Q: The target is a CENP-V/GFA domain-containing protein from Alphaproteobacteria.

Target sequence: MVMEGGCACGEVRYRVDADPIFVNNCHCSLCQRQSGAASAVNAFVEVDHLHLLSGDLSEHVVPTGSGKTQVIVRCANCGTAVWSFYPRLGRAGAAIRVGTLDDRSAIRPDAAIFVADRSDWTALPADVPVFEASYKPADVLPPDRLARLMALAARAEPLA

Starting minibinder sequence: GNHSYYSNREMLEIFEAQKEAVLKGDKSDGKAPEWFDNDEEQLEDLEYLIEYLKEQIKEEEQQ

Predicted structure:
Amino acid sequence: MVMEGGCACGEVRYRVDADPIFVNNCHCSLCQRQSGAASAVNAFVEVDHLHLLSGDLSEHVVPTGSGKTQVIVRCANCGTAVWSFYPRLGRAGAAIRVGTLDDRSAIRPDAAIFVADRSDWTALPADVPVFEASYKPADVLPPDRLARLMALAARAEPLA
Amino acid sequence: GNHSYYSNREMLEIFEAQKEAVLKGDKSDGKAPEWFDNDEEQLEDLEYLIEYLKEQIKEEEQQ
């Protein structure tokens, strides 16, 4: 599929020309703090399928809970986070913030993760596996998506 | 959708090389991702994907 998205001010526009490898609804405390929301929904794709159409980006290098590096990519004008680079996939895979897609209902989570940190007033997505922390990809992903993930990880340089 | 950066044959080659490296105990060339807890988990996933890819290539060659 082809999807488009952008920031709140309209200056950043982007296109994604592949289905996500996987989509996580993450309830960890860091996702809550970084977004100011009850959770984040991240759709992971090979960066080769992610195309900036307009606008300027700023990068924000931050530590994760493990101390390894995350890079948050934001609209340089309004600060909307549009995607991140996480340690395991480095810059080879982008975690697109699903809330910045134009048609957000076209993307559904494969799992809800780190629900141990979930605020008790939030709802979980229906009909998806729920994990107190994370999951082993082979337990959730069909083989075509698992192969994409493993191949992407093979070429990735993890962030320190 | 199957929107892969690599062809099935290219992925098969990558995974066969990673499997060989793990079996030799040499991970310098095929750098395993940190998400595997141990070599057994990595080998299980690699063998699963190798078999899957061989079947996909076989189907492609019959079309």
């Amino acid at each position: 599929m082809v999807m488009e998205g952008g920031c709140a001010c309209g200056e950043v526009r982007y296109r994604v020309d592949a289905d996500p490898i996987f989509v996580n609804n993450c309830h960890c405390s860091l996702c809550q703090r970084q977004s100011g929301a009850a959770s984040a929904v991240n759709a992971f794709v090979e960066v080769d399928h992610l195309h900036l159409l307009s606008g300027d980006l700023s990068e924000h290098v931050v530590p994760t809970g493990s101390g390894k590096t995350q890079v948050i990519v934001r609209c340089a004008n309004c600060g909307t986070a549009v995607w991140s680079f996480y340690p395991r996939l480095g810059r080879a895979g982008a975690a697109i913030r699903v809330g910045t897609l134009d048609d957000r209902s076209a993307i559904r989570p494969d799992a809800a993760i780190f629900v141990a940190d979930r605020s008790d007033w939030t709802a979980l997505p229906a009909d998806v596996p729920v994990f107190e922390a994370s999951y082993k990809p082979a337990d959730v992903l069909p083989p075509d998506r698992l192969a994409r993930l493993m191949a992407l990880a093979a070429r990735a340089e993890p962030l320190a | 959708g199957n929107h892969s950066y690599y062809s099935n044959r290219e992925m098969l080659e990558i995974f066969e090389a990673q499997k060989e490296a793990v079996l030799k105990g040499d991970k310098s060339d095929g750098k395993a991702p940190e998400w595997f807890d141990n070599d057994e988990e990595q080998l299980e996933d690699l063998e699963y994907l190798i078999e899957y890819l061989k079947e996909q290539i076989k189907e492609e060659e019959q079309q």

A: All structures and binding outcomes here are computed predictions, not measurements.

Q: The first round makes Y5E, I14F and Y48Q. The starting design, our reference until something beats it, has no reliable pose, so the old residues' contacts are unknown. Do these substitutions leave binding intact?

A: No, they are predicted to impair it. The variant has no reliable pose either, so contacts cannot explain the drop.

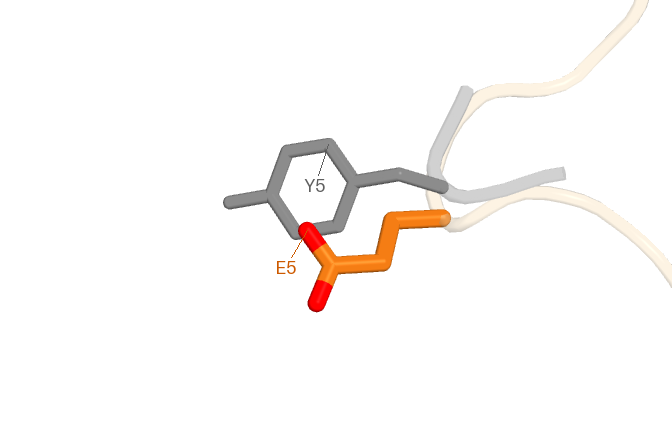
Y5E with the old binder laid onto the new pose, the old side chain gray and the new one orange; target residues, blue in close-ups, are too distant to be drawn. Each close-up shows one of several predicted models, with close polar atoms joined by dashes; the description keeps to bonds found in a majority of the models.

Q: Are E41K, E44D and L46I, at positions in the binder's second helix with no known partners, likely to hurt the interaction?

A: Yes, predicted binding weakens. The helix loses negative charge and gains a beta-branched residue, but without a dependable pose neither can be blamed.

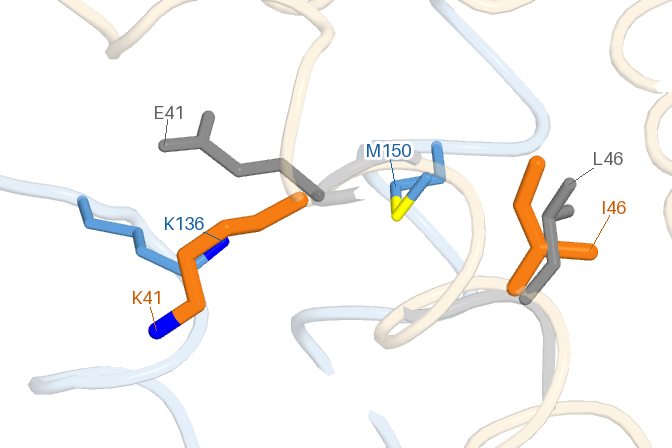
E41K and L46I, with target Lys136 and Met150.

Q: How do Y6T, M11R and Y52D change affinity? The old residues lie in the binder's opening loop, first helix and second helix, with no assignable contacts.

A: They are expected to lower it. Large, partly or wholly nonpolar side chains become polar, though the placement remains too uncertain to say whether that is why.

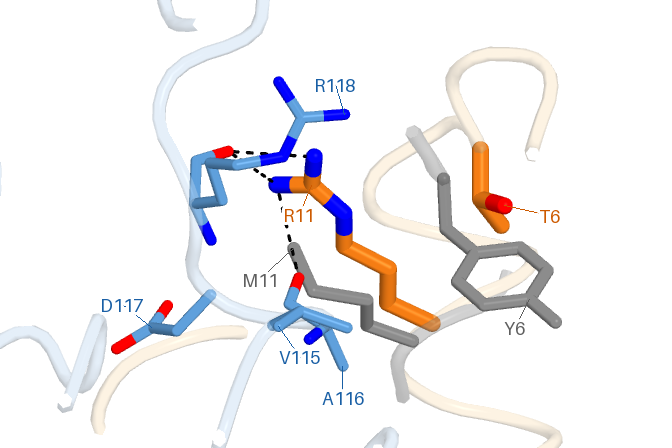
M11R and Y6T, with the old binder laid onto the new pose, and target Val115, Ala116, Asp117 and Arg118.

Q: Binder loop residues Ser4, Tyr6 and Pro33 have no established partners. Do S4D, Y6E and P33F leave binding intact?

A: Yes, predicted binding is essentially untouched. No trustworthy pose emerges, and the starting design remains the reference.

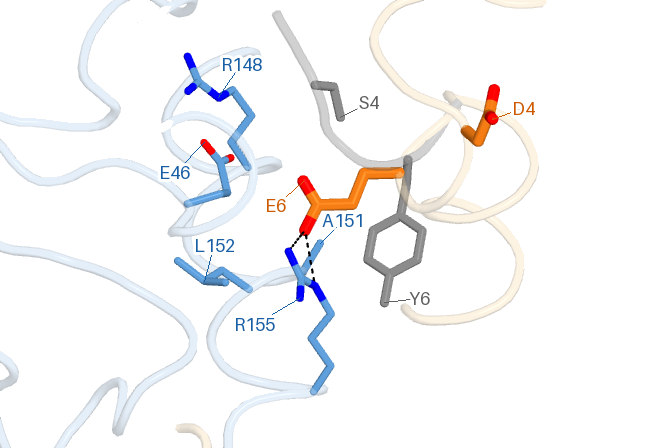
Y6E and S4D, with target Glu46, Arg148, Ala151, Leu152 and Arg155.

Q: Are H3L, P33V and W35E, also at loop positions with unknown contacts, likely to hurt?

A: Yes, the modelled interaction is weaker. The variant has no settled placement, so losing tryptophan's broad nonpolar surface is only one possible cause.

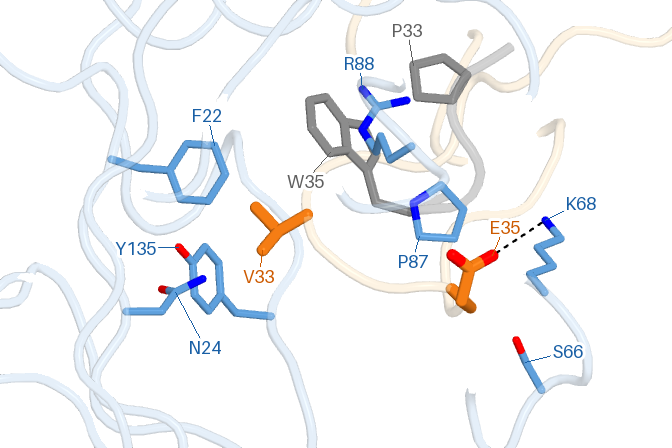
W35E and P33V, with the old binder laid onto the new pose, and target residues including Phe22, Pro87, Arg88 and Tyr135.

Q: What do Y6D, W35E and Y48F do to affinity? Binder Tyr6, Trp35 and Tyr48 have no defined contacts in the reference.

A: They lower predicted affinity, again with no convincing pose. Both variants carrying W35E fare worse, but neither isolates it.

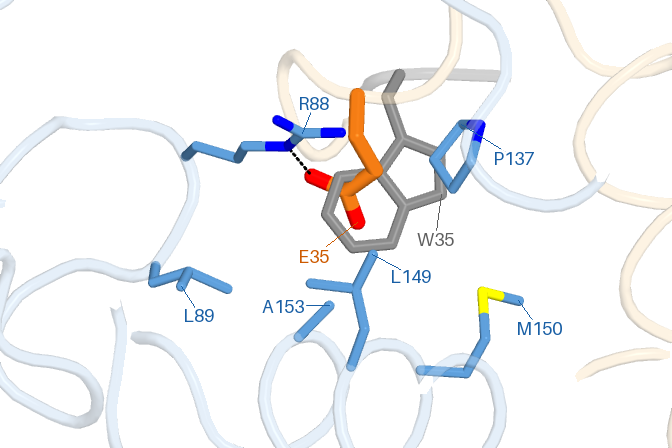
W35E, with target Arg88, Leu89, Pro137, Leu149, Met150 and Ala153.

Q: Binder His3 and Tyr5 in the opening loop, and Gln18 in the first helix, likewise lack defined contacts. Does binding survive H3Q, Y5P and Q18M?

A: Yes, and it is predicted to improve greatly, making this the new reference. A credible pose appears. Binder Gln3 rests against target Ala18, Asp19 and Arg148 and hydrogen-bonds to Asp19's side chain and backbone, while its own backbone bonds to target His49. Binder Pro5 lies against target Glu46 and Asp48, and binder Met18 meets target Ala154.

Glutamine's amide plausibly anchors the loop while proline stiffens it, though the substitutions share the credit.

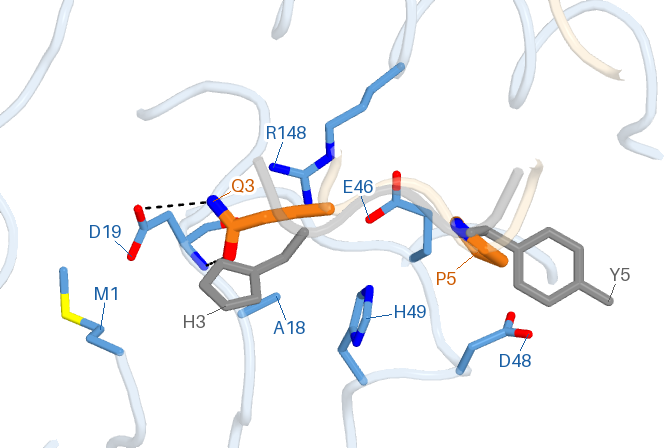
H3Q and Y5P, with target residues including Ala18, Asp19, Glu46, Asp48, His49 and Arg148.

Q: Binder Gln3 bonds to target Asp19, binder Ser4 grazes target Glu46 and Arg148, and binder Ala32 has no lasting contact. Are Q3I, S4E and A32Q likely to hurt?

A: Yes, predicted binding falls sharply, and the pose becomes unreliable. Isoleucine cannot make glutamine's side-chain hydrogen bonds, and the new glutamate may be repelled by target Glu46. Either could contribute.

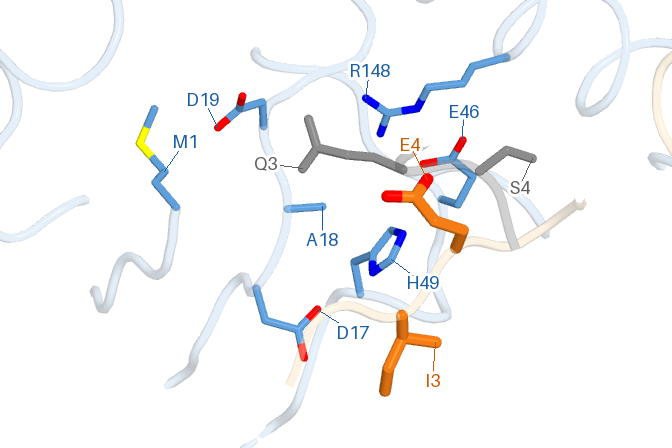
Q3I and S4E laid onto the earlier design's pose, with target residues including Asp19, Glu46, His49 and Arg148.

Q: How do E34L, E44Y and L49M change affinity? Binder Glu34, in the middle loop, touches target Arg88. In the binder's second helix, Glu44 has no consistent partner, while Leu49 nestles among target Pro143, Leu146, Ala147 and Met150.

A: They are expected to lower it greatly, and no dependable pose remains. Flexible methionine may fill that nonpolar patch less well than leucine, and E34L removes a negative charge beside the target's arginine.

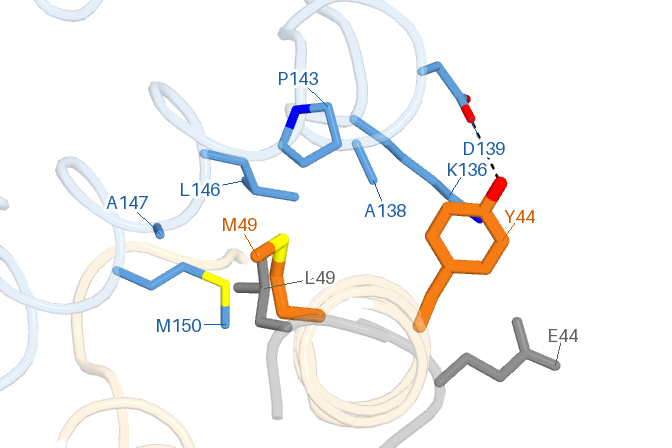
L49M and E44Y, with target residues including Lys136, Pro143, Leu146, Ala147 and Met150.

Q: Binder Ile14, in the first helix, brushes target Ala154, and binder Asp45, in the second, forms a salt bridge with target Lys136. Do I14M and D45I leave binding intact?

A: Yes, and predicted binding improves, so both join the reference. Binder Met14 settles against target Ala151, and binder Ile45 against target Ala138. Target Lys136 now pairs with binder Asp37 and Glu41, while binder Tyr48 loses contact with target Leu146.

The design seems to gain nonpolar contact while other acids take over the lysine, so giving up a salt bridge need not be costly.

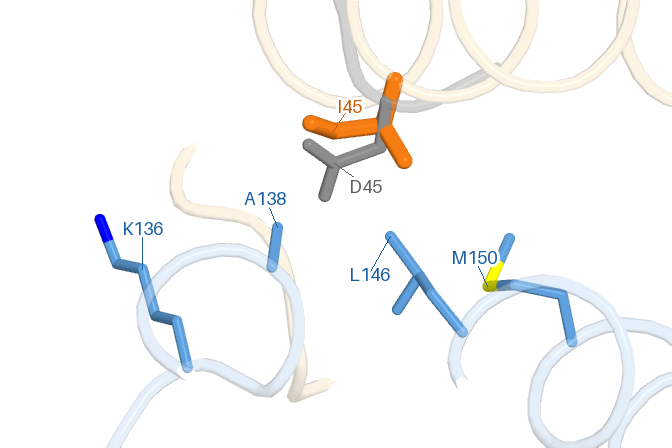
D45I, with target Lys136, Ala138, Leu146 and Met150.

Q: Are P5R, I45L and L49D likely to hurt? The old proline touches target Glu46 and Asp48, the isoleucine target Ala138, and the leucine the patch around target Leu146.

A: Yes, the predicted loss is large, and the binder can no longer be placed with confidence. Burying aspartate's charge in a nonpolar patch should be costly, and removing proline may loosen the opening loop.

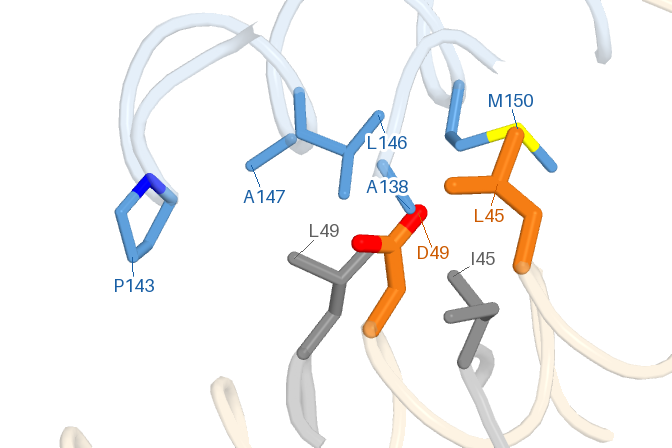
L49D and I45L, with target Ala138, Pro143, Leu146, Ala147 and Met150.

Q: Binder Gly30 in the middle loop, and Gln42 and Glu51 in the second helix, make no persistent target contact. How do G30A, Q42H and E51A change affinity?

A: They raise predicted affinity, and this becomes the reference. Binder His42 only skims target Met150 and neither alanine gains a stable partner, so contacts do not explain the gain. The alanines might help the binder hold its shape.

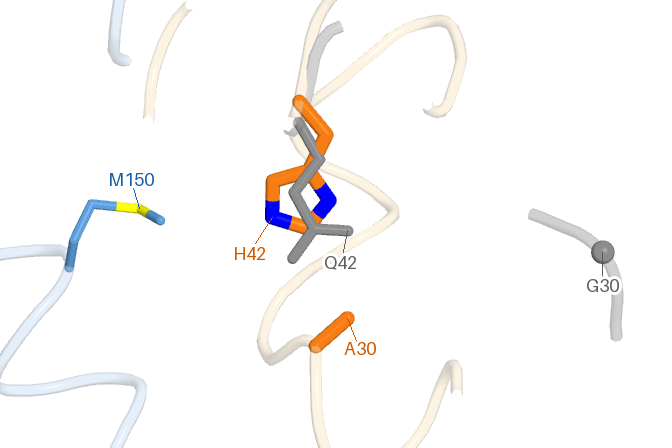
Q42H and G30A, with target Met150.

Q: Do Q3N and A32R preserve binding? Binder Gln3 holds target Asp19, and binder Ala32 lightly touches target Arg88 and Ala153.

A: No, they are predicted to impair it. Binder Asn3 keeps the backbone bond to target His49 and contact with Arg148, but loses Ala18 and Asp19. Asparagine may simply be a carbon too short.

Binder Arg32 finds no regular partner. Binder Lys31 and Trp35 lose target Ala154 and Met150 respectively, while binder Ser4 and Leu46 gain target Arg148 and Met150, so a shifted middle loop may also matter.

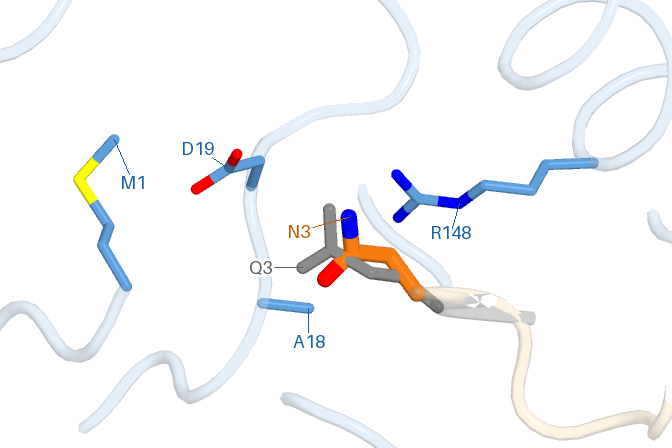
Q3N, with target Met1, Ala18, Asp19 and Arg148.

Q: Binder Phe36, in the middle loop, and Leu49 both lean on target Met150, the leucine also on Pro143, Leu146 and Ala147. Are F36Y and L49I likely to hurt?

A: Yes, modelled binding weakens. Binder Tyr36 has no lasting contact, Ile49 keeps the patch except for target Met150, and binder Trp35 loses that methionine too. Binder Glu34, Ile45 and Tyr48 gain contact with target Arg88, Met150 and Leu146 respectively, apparently without compensating. An added hydroxyl and a moved branch may be enough to disturb the fit around the methionine.

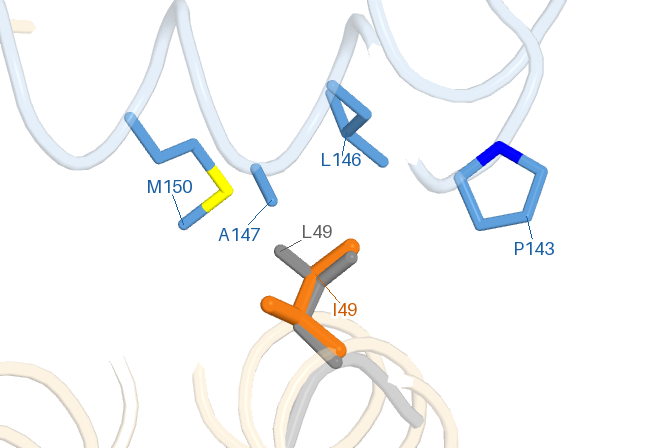
L49I, with target Pro143, Leu146, Ala147 and Met150.

Q: Binder Tyr6 lies against target Arg155, and binder Met11 against target Ala147 and Ala151. How do Y6W and M11Y affect affinity?

A: Computed affinity drops steeply. Binder Trp6 retains target Arg155, while binder Tyr11 keeps target Ala151 and trades Ala147 for Arg148. Binder Met14 and Leu46 pick up target Ala154 and Met150, but binder Gln3 loses target Ala18 and its hydrogen bonds to Asp19. The bulkier rings may push the opening loop out of position.

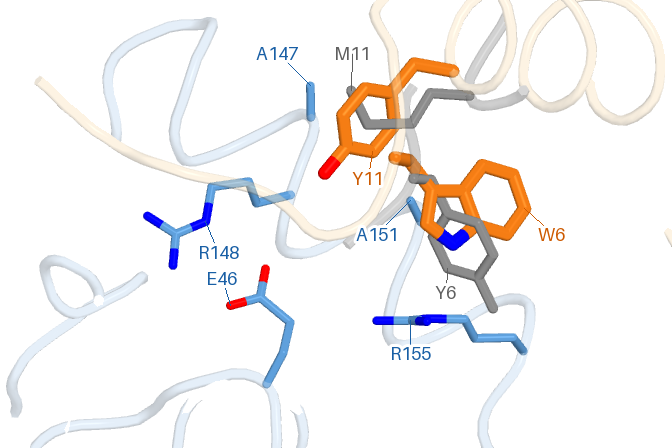
M11Y and Y6W, with target Glu46, Ala147, Arg148, Ala151 and Arg155.

Q: Do Q3H, M14I and M18Q, all returns to starting residues, leave binding intact? The glutamine bonds to target Asp19, binder Met14 touches target Ala151, and binder Met18 now just grazes target Met150 and Ala154.

A: No, binding is expected to weaken. Binder His3 keeps target Ala18, Arg148 and His49 but loses Asp19. Binder Ile14 meets target Arg155 instead of Ala151, binder Gln18 stays marginal, and binder Leu46 gains target Met150. As with asparagine, the missing bonds to Asp19 are a plausible cause, though not an isolated one.

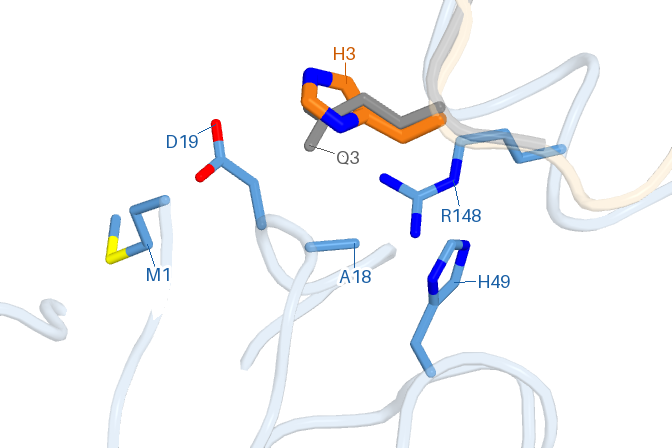
Q3H, with target Met1, Ala18, Asp19, His49 and Arg148.

Q: Are S4T, E34R and Y48W likely to hurt? The serine skims target Glu46, His49 and Arg148, the glutamate forms a salt bridge with target Arg88, and the tyrosine rests on target Pro143.

A: Yes, predicted binding suffers badly. Binder Arg34 has no stable partner, and binder Lys31 and Trp35 lose target Ala154 and Met150. Binder Thr4, Pro33, Trp35 and Trp48 do add contact with target Arg148, Ala153, Leu89 and Leu146 respectively. Putting a positive charge beside target Arg88 may unsettle the middle loop enough to outweigh those additions.

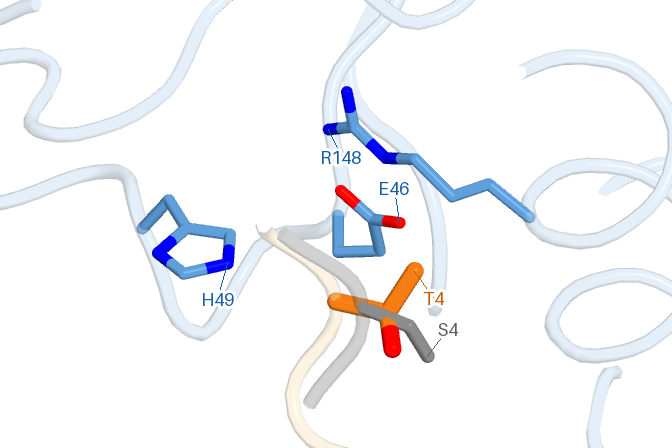
S4T, with target Glu46, His49 and Arg148.

Q: Binder Pro5 sits against target Glu46 and Asp48, and binder Glu41 both lies along target Lys136 and pairs with its charge. How do P5W and E41D change affinity?

A: They are predicted to lower it greatly. Binder Trp5 touches target His49 instead, and binder Gln3 loses target Ala18 and its bonds to Asp19. Binder Asp41 keeps the salt bridge without the packing, while binder Glu34 gains packing against target Arg88. Tryptophan may displace the opening loop, and the shorter acid may add to the cost.

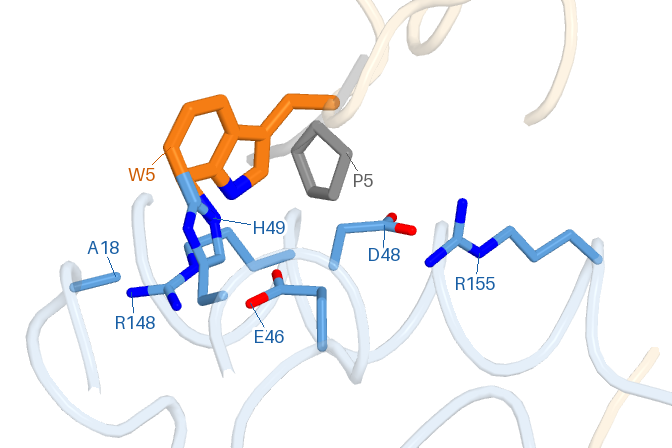
P5W, with target Ala18, Glu46, Asp48, His49, Arg148 and Arg155.

Q: Binder Glu34 and Glu41 pair with target Arg88 and Lys136, and binder Leu49 occupies the patch around target Leu146. Does binding survive E34V, E41M and L49F?

A: No, it is predicted to be severely impaired, with no trustworthy pose. Valine and methionine cannot form salt bridges, and phenylalanine may be too bulky for the patch.

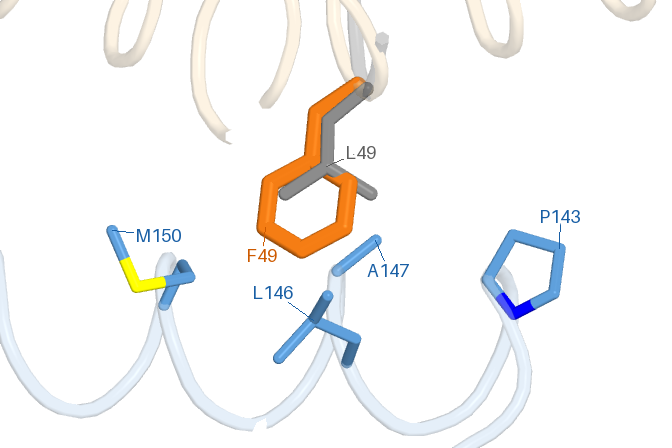
L49F laid onto the earlier design's pose, with target Pro143, Leu146, Ala147 and Met150.

Q: Which design is best overall?

A: The reference from round twelve, carrying H3Q, Y5P, I14M, Q18M, G30A, Q42H, D45I and E51A. Its interface is confidently modelled, and it is predicted to bind far better than the start.

Its sequence: GNQSPYSNREMLEMFEAMKEAVLKGDKSDAKAPEWFDNDEEHLEILEYLIAYLKEQIKEEEQQ

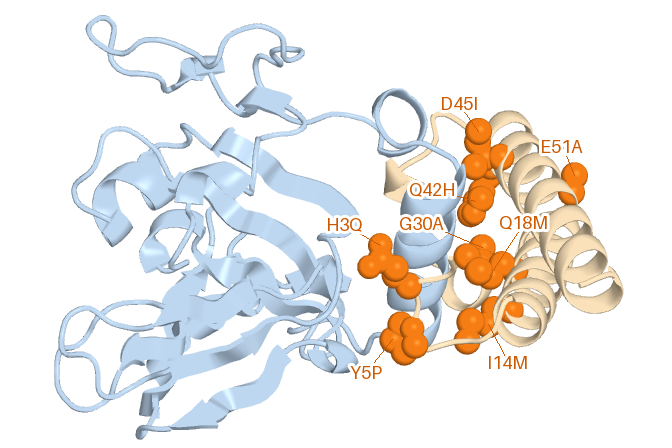
The whole final complex, with the target pale blue, the binder pale orange and side chains that differ from the start as orange spheres.

Q: What does this target want from a binder?

A: The predictions favor nonpolar cover along the target helix from Pro143 to Arg155, especially around Met150, where binder Phe15, Trp35, Phe36 and Leu49 converge. Binder methionines at 11 and 14 cover target Ala151, tyrosines at 48 and 52 meet target Pro143, and Tyr6 meets target Arg155. Nearby, binder Ile45 covers target Ala138.

Around that core, they favor binder acids at 34, facing target Arg88, and at 37 and 41, facing target Lys136. In the binder's opening loop, they favor glutamine at 3 to hydrogen-bond with target Asp19, and compact proline at 5.

They disfavor variants that replace binder Gln3 or Leu49, even with similar residues, remove or reverse the charges at 34 and 41, or put larger rings at 5, 6 and 11. Since every round combines substitutions, these preferences for individual positions remain inferences.